# Mutations in a nanobody directed at small nuclear ribonucleoprotein G

The nanobody covers a patch of β-strands and adjoining loops on small nuclear ribonucleoprotein G, where valine, methionine and tyrosine side chains lie among aspartates and an arginine.

Target sequence: MSKVSAPELKKYMDKLLVVNVQGGRKVSGYLRGYDIFLNLVLDDAREENQVDKTPCGTVVIRGNSVTSMELTASR

Starting nanobody: EVQLVESGGGLVKPGGSLRLSCAASGFTFSSNLRAWFRQAPGKEREFVSAIRDSGRTEYADSVKGRFTISRDNAKNSLYLQMNSLRAEDTAVYYCAATYFFLNNLRPPVFYQYWGQGTLVTVSS

Folding the sequences together gives this model.
Amino acid sequence: MSKVSAPELKKYMDKLLVVNVQGGRKVSGYLRGYDIFLNLVLDDAREENQVDKTPCGTVVIRGNSVTSMELTASR
Amino acid sequence: EVQLVESGGGLVKPGGSLRLSCAASGFTFSSNLRAWFRQAPGKEREFVSAIRDSGRTEYADSVKGRFTISRDNAKNSLYLQMNSLRAEDTAVYYCAATYFFLNNLRPPVFYQYWGQGTLVTVSS
């Protein structure tokens, strides 16, 4: 699992990410912000583990819960 | 605990001026005062102005040239100088802070800390 640093997060701003979270959860959304602890603000977030991928709106993901993330062109 | 307190609101005639202040307390190093929003009765909270870490400022089109945002980091304070006030500027004004790096400062949902608001009434 790769860990993304703050310089890499700057490159990911406003891009669609899929973020893997501890416990096997997967959340997609557009990266709108981050802080020095690598907490993330995602917009248009959706939980990818659900059948209908119900929109979650704007969410904050704590940096210490992220196991990996990747850019994606589409959901 | 972070607290933001706005002051300086009041009743003013059209064409008048007011200076709003926002004092912050309880901030850790990473939290920053950033923006002013306003909410008129029956309307959604709307962006007024923001100041970035670089010092670059942004304004809503409706206030450009009349309002000036400034920040004093040593005093943990944010200011809004409002000149040439109009009836349409009547609203409760809120200061807001965020610890996130953001490209877009306009959406209110991106801010974690808000003051209680200060009422500005522009009326004859």

Numbering is sequential along each chain and follows no antibody scheme. The starting nanobody meets the target through its CDR3 loop, using F100, F101, N103, V109 and F110. All structures and effects on binding are computed, not measured in a laboratory. Each design is compared with its parent, the best design up to that point.

## R34→M and V109→K

Binder R34, in CDR1, has no stable contact with the target, while V109 rests against target T58. The pair of mutations is favored by the calculation and is carried forward. K109 forms a salt bridge with target D43, and M34 makes no lasting contact. The new charge pair is the likelier cause, although this design does not separate the two.

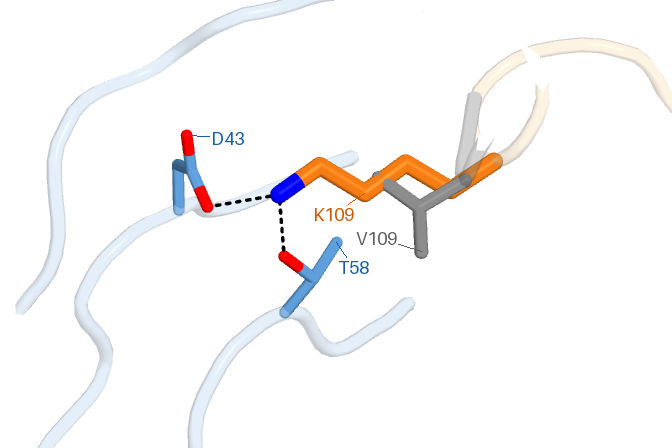
V109→K beside target D43 and T58, with the old side chain gray, the new one orange and target residues blue. Only one of the repeated predictions is pictured each time, with dashes for its possible hydrogen bonds; the description keeps to bonds found in a majority of the models.

## F100→G

The ring of binder F100 nestles among target Y34, D35, N39, V41 and V60. With glycine in its place, computed binding goes down sharply. No reliable pose emerges, probably because glycine empties a well-packed site and loosens the loop.

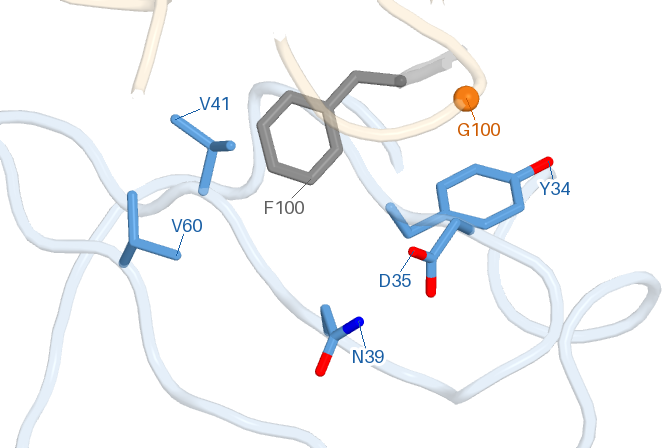
F100→G with target Y34, D35, N39, V41 and V60.

## F110→W

Binder F110 lies against target R32, V41 and T58. Enlarging it to tryptophan is predicted to be deleterious. The indole keeps those neighbors and also reaches target D43, but its bulk may fit the site less comfortably.

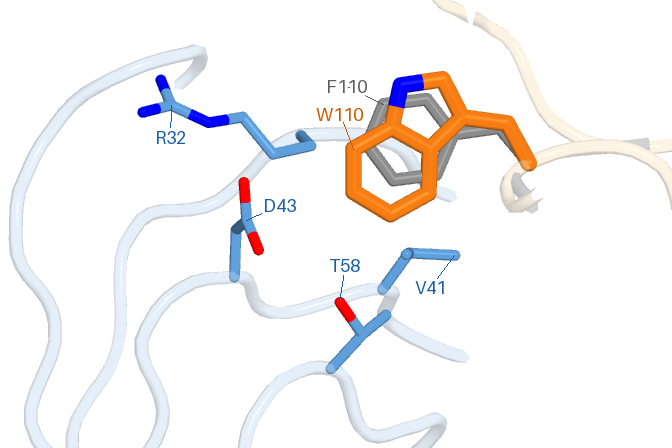
F110→W with target R32, V41, D43 and T58.

## K109→G

Glycine replaces the binder lysine that pairs with target D43. Computed binding goes down. The salt bridge is gone and G109 only grazes target T58, which supports a contribution from the lysine, though added flexibility may also cost something.

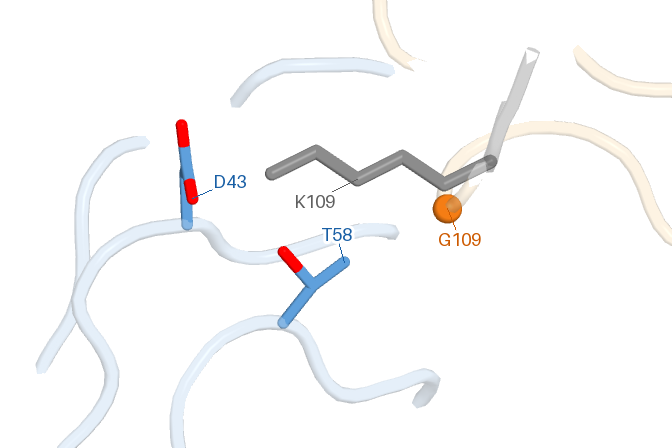
K109→G near target D43 and T58.

## K109→H and F110→D

This design changes both the binder's partner for target D43 and the ring covering target R32, V41 and T58. The calculation strongly disfavors it and cannot place the binder with confidence. Histidine is mostly uncharged, and aspartate brings a negative charge near target D43, so either mutation could contribute.

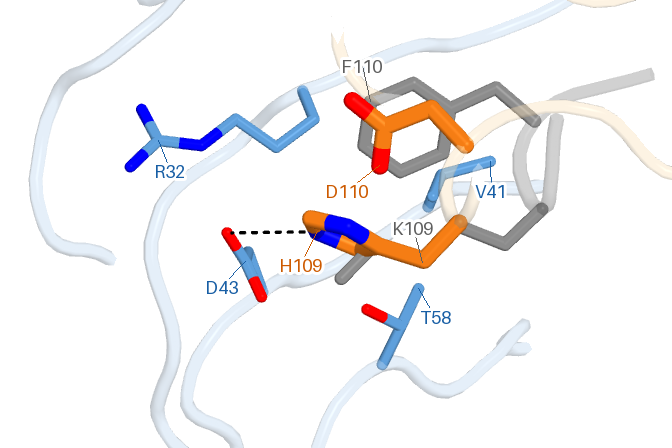
K109→H and F110→D with target R32, V41, D43 and T58.

## Y99→W and F101→N

In CDR3, Y99 brushes target Y34 and D35, while F101 contacts target M13 and Y34 and shares a backbone hydrogen bond with the latter. Together the mutations are predicted to be deleterious. W99 hydrogen-bonds to target D35. N101 stays against target Y34, keeps the backbone bond and adds another hydrogen bond to that backbone, but loses M13. The new polar bonds may not repay the cost of shedding water, and neither mutation can be singled out.

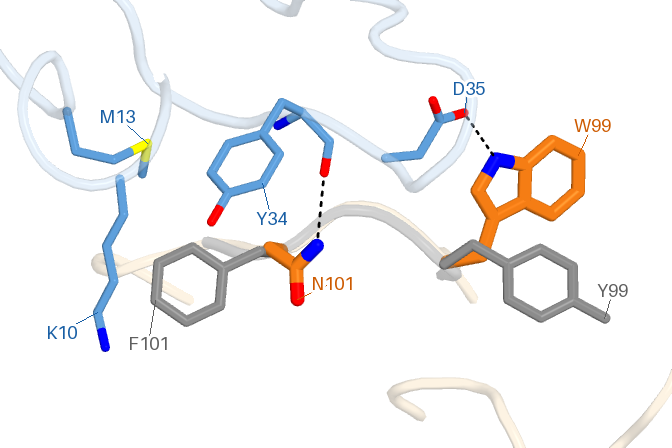
Y99→W and F101→N with target K10, M13, Y34 and D35.

## F101→P

Proline replaces binder F101, whose backbone bonds to that of target Y34. Computed binding falls steeply, and no dependable pose is found. Proline lacks an amide hydrogen and restricts the chain, so it probably disrupts this backbone pairing.

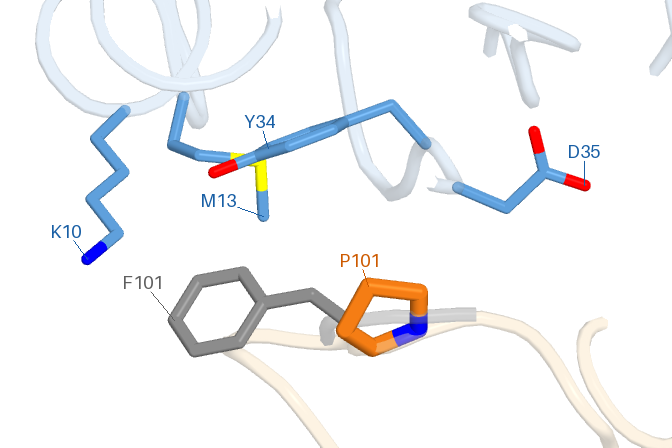
F101→P with target K10, M13, Y34 and D35.

## N103→M

Binder N103 leans on target M13 and hydrogen-bonds to target D14. Methionine here is disfavored by the calculation. It preserves the M13 contact but cannot donate a side-chain hydrogen bond to D14, which plausibly accounts for some of the loss.

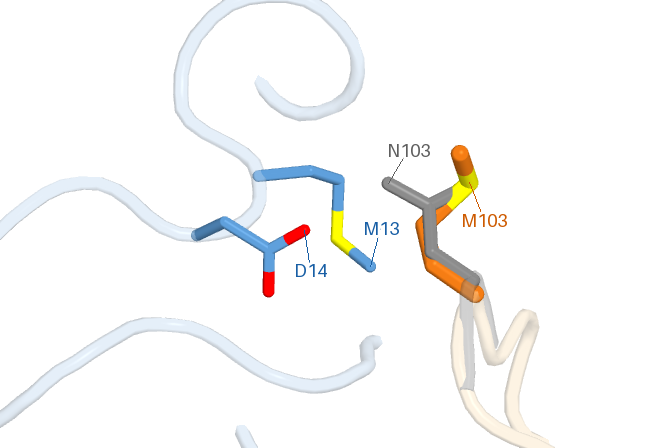
N103→M beside target M13 and D14.

## F101→L and F110→Y

Two binder rings change: F101, next to target M13 and Y34, and F110, over target R32, V41 and T58. The combination is predicted to be neutral, and the parent is retained. L101 loses the side-chain packing but keeps its backbone bond to target Y34. Y110 trades target V41 for contact and a hydrogen bond with D43. Both may be tolerated, or a gain may offset a loss.

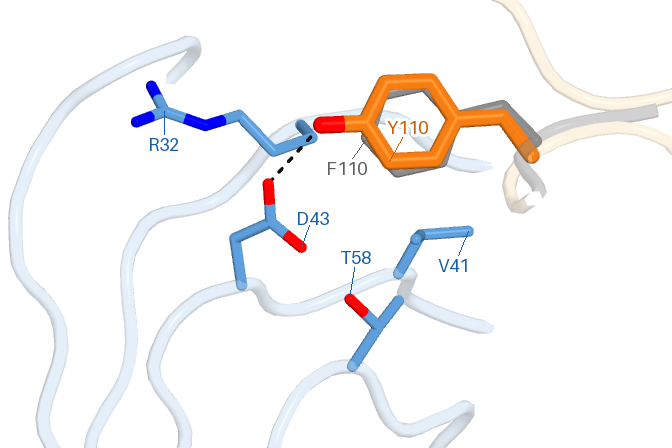
F110→Y with target R32, V41, D43 and T58.

## F110→R

Arginine takes the place of the binder ring that meets target R32, V41 and T58. The mutation is strongly disfavored, leaving the binder without a credible pose. Repulsion from target R32 and the loss of aromatic packing are both reasonable explanations.

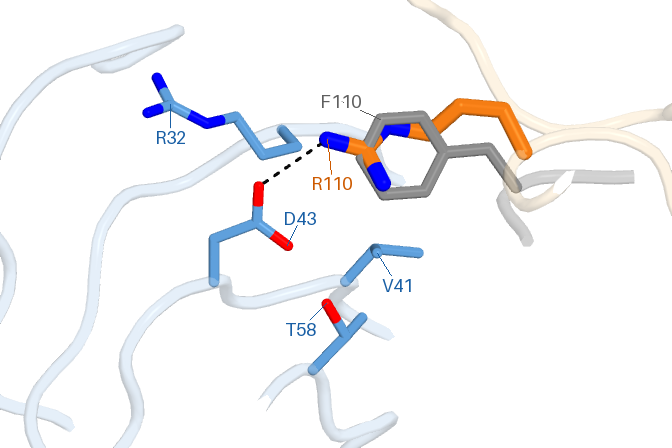
F110→R with target R32, V41, D43 and T58.

## L102→K

Binder L102, in CDR3, makes only glancing contact with target M13, R32 and G33. Lysine is predicted to be highly deleterious, and the complex can no longer be modelled reliably. A charge near target R32 may be unwelcome, or the leucine may help to shape the loop.

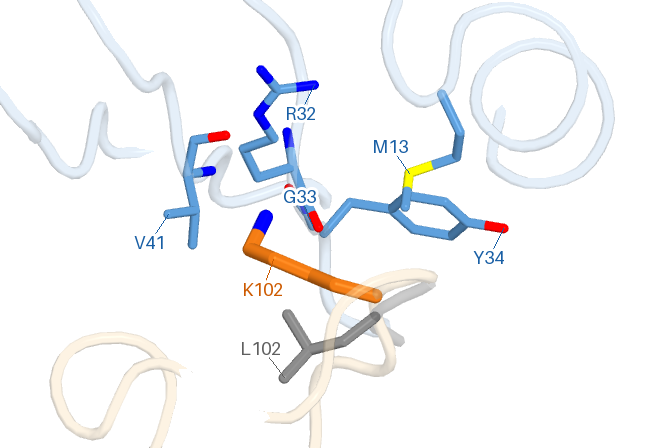
L102→K laid onto the parent's pose, with target M13, R32, G33, Y34 and V41.

## S31→L

Binder S31 sits in CDR1 with no persistent target contact. With leucine, computed binding goes up, and this design becomes the parent. L31 has no stable partner either, but nearby binder F29 now settles against target I36 and F37. The effect appears indirect, perhaps through a repositioning of CDR1.

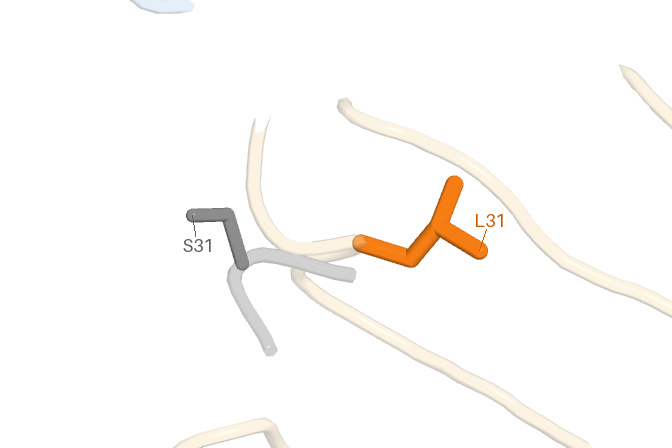
S31→L, with the old binder laid onto the new pose and no target residue close enough to draw.

## F100→I and F101→V

β-branched residues replace the adjacent binder rings that together cover target M13, Y34, D35, N39, V41 and V60. The calculation heavily disfavors this design. I100 touches target G33, Y34 and V41 but misses D35, N39 and V60, while V101 keeps its packing and backbone bond with Y34 but loses M13. Binder F29 also leaves target I36 and F37, and binder F110 loses a contact it makes with target D43 in the parent. The shorter side chains probably underfill the site, though their separate effects are unknown.

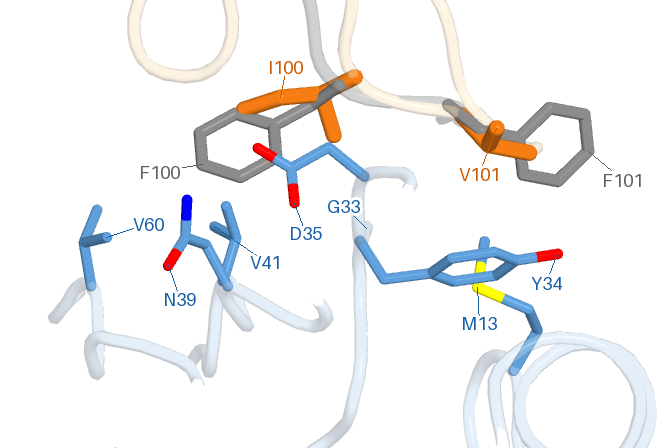
F100→I and F101→V with target M13, G33, Y34, D35, N39, V41 and V60.

## N103→H

Histidine replaces the binder asparagine that contacts target M13 and bonds to D14. Computed binding decreases. H103 retains both interactions, so local contacts do not explain the result, but binder F29 parts from target I36 and F37. The larger side chain may shift how the binder sits.

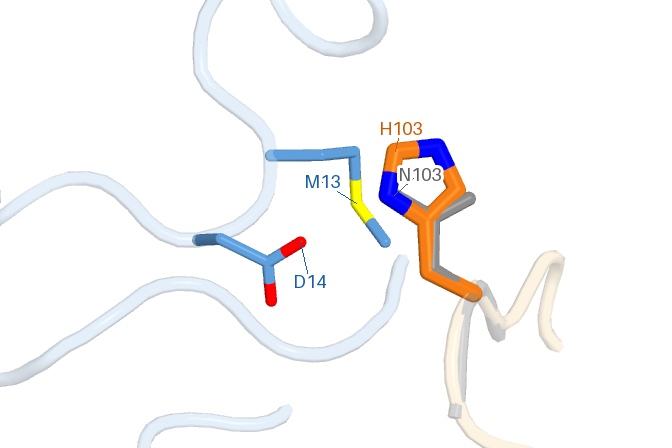
N103→H beside target M13 and D14.

## L102→I

Binder L102, at the fringe of target M13, R32 and G33, is exchanged for its isomer. The predicted effect is severely deleterious. Isoleucine makes the same faint contacts, which leave the loss unexplained. Since both lysine and isoleucine are disfavored, leucine's particular shape may support the loop's conformation.

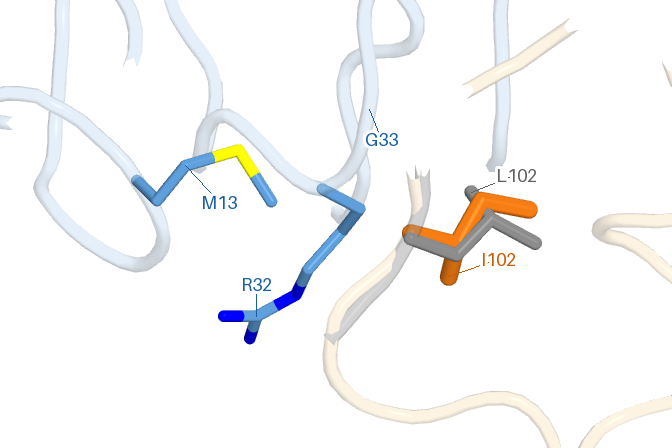
L102→I near target M13, R32 and G33.

## F29→G and K109→V

In the parent, binder F29 lies on target I36 and F37, and K109 both pairs with target D43 and hydrogen-bonds to T58. Mutating the two lowers computed binding. G29 has no stable contact, V109 simply rests on target T58, and binder F110 loses target D43. The missing salt bridge is a plausible cause, as with K109→G, but the share due to F29 is unresolved.

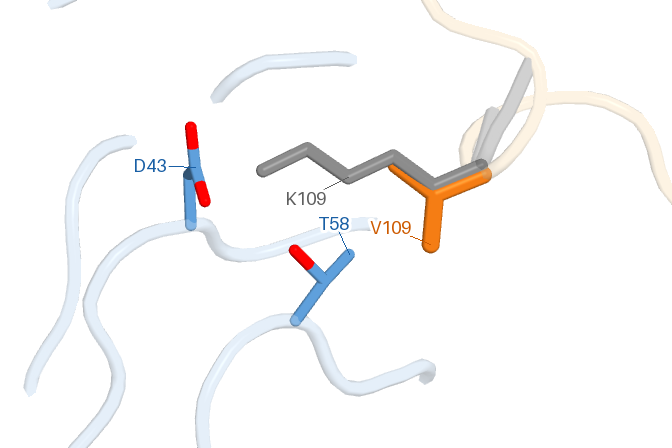
K109→V near target D43 and T58.

## F110→H

Binder F110 contacts target R32, V41, D43 and T58 in this parent. Histidine is disfavored by the calculation. It stays against target R32 and D43 and hydrogen-bonds to the latter, but gives up V41 and T58. The bond apparently cannot compensate for a smaller, more polar ring.

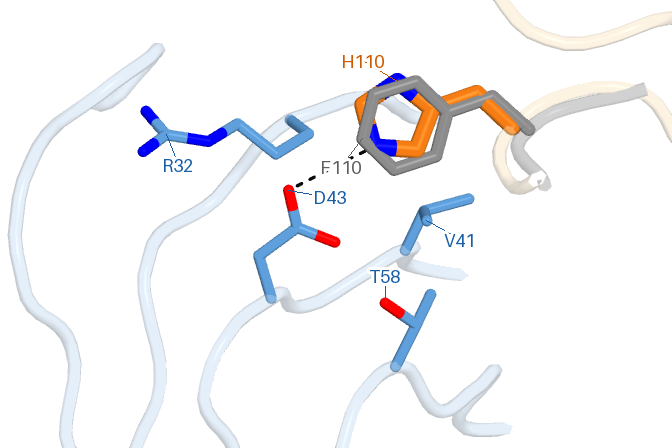
F110→H with target R32, V41, D43 and T58.

## Y99→S

Serine replaces binder Y99, which skims target Y34 and D35. The mutation is predicted to be beneficial and is carried forward. S99 touches the same residues just as lightly, and binder F29 loses target I36 and F37, so the contacts do not account for the gain. A small side chain may give CDR3 room to settle.

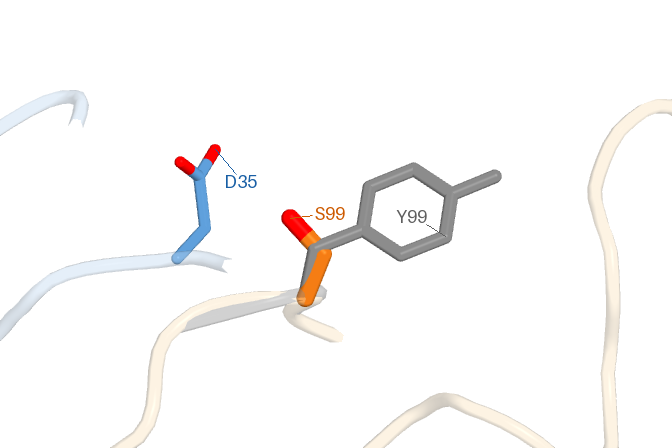
Y99→S near target D35.

## F101→Y

This mutation adds a hydroxyl to the binder ring beside target M13 and Y34. Computed binding is essentially unchanged, and the parent stands. Y101 preserves both contacts and the backbone bond, suggesting that the hydroxyl is accommodated but adds little.

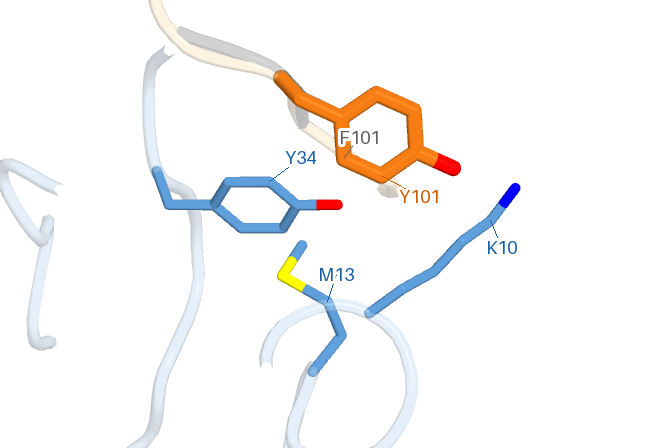
F101→Y with target K10, M13 and Y34.

## S31→L, R34→M, Y99→S and V109→K together

The best design overall carries these four mutations. Its predicted binding is far better than that of the starting nanobody, and its interface is modelled with moderate confidence.

Final sequence: EVQLVESGGGLVKPGGSLRLSCAASGFTFSLNLMAWFRQAPGKEREFVSAIRDSGRTEYADSVKGRFTISRDNAKNSLYLQMNSLRAEDTAVYYCAATSFFLNNLRPPKFYQYWGQGTLVTVSS

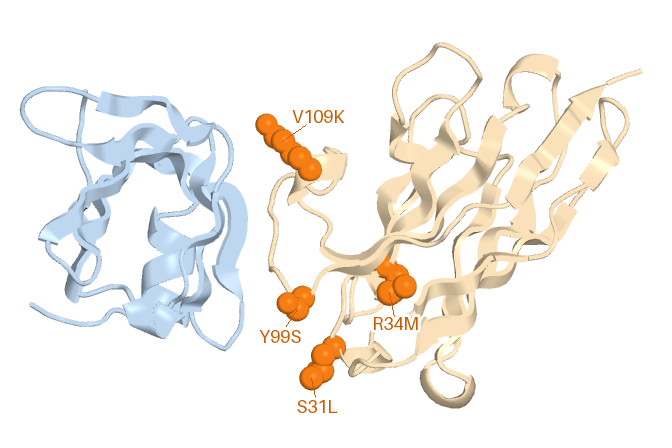
The final complex, with the target pale blue, the binder pale orange and side chains that differ from the start as orange spheres.

Against this target, the predictions favor an interface carried by CDR3. Binder position 100 is best served by phenylalanine, spanning target Y34, D35, N39, V41 and V60. Position 101 calls for a backbone able to pair with target Y34, with phenylalanine, tyrosine or possibly leucine as the side chain. Leucine is preferred at 102, asparagine at 103 opposite target D14, and lysine at 109 opposite target D43. At 110, phenylalanine suits the surface of target R32, V41 and T58, and tyrosine may also serve. Outside the main contacts, the calculation favors leucine at binder position 31 and serine at 99.

The predictions argue against shrinking binder F100, placing proline at 101, enlarging N103, removing the charge at 109, or putting a charged residue, tryptophan or histidine at 110. They also argue against replacing L102, even conservatively, despite its slight contact with the target.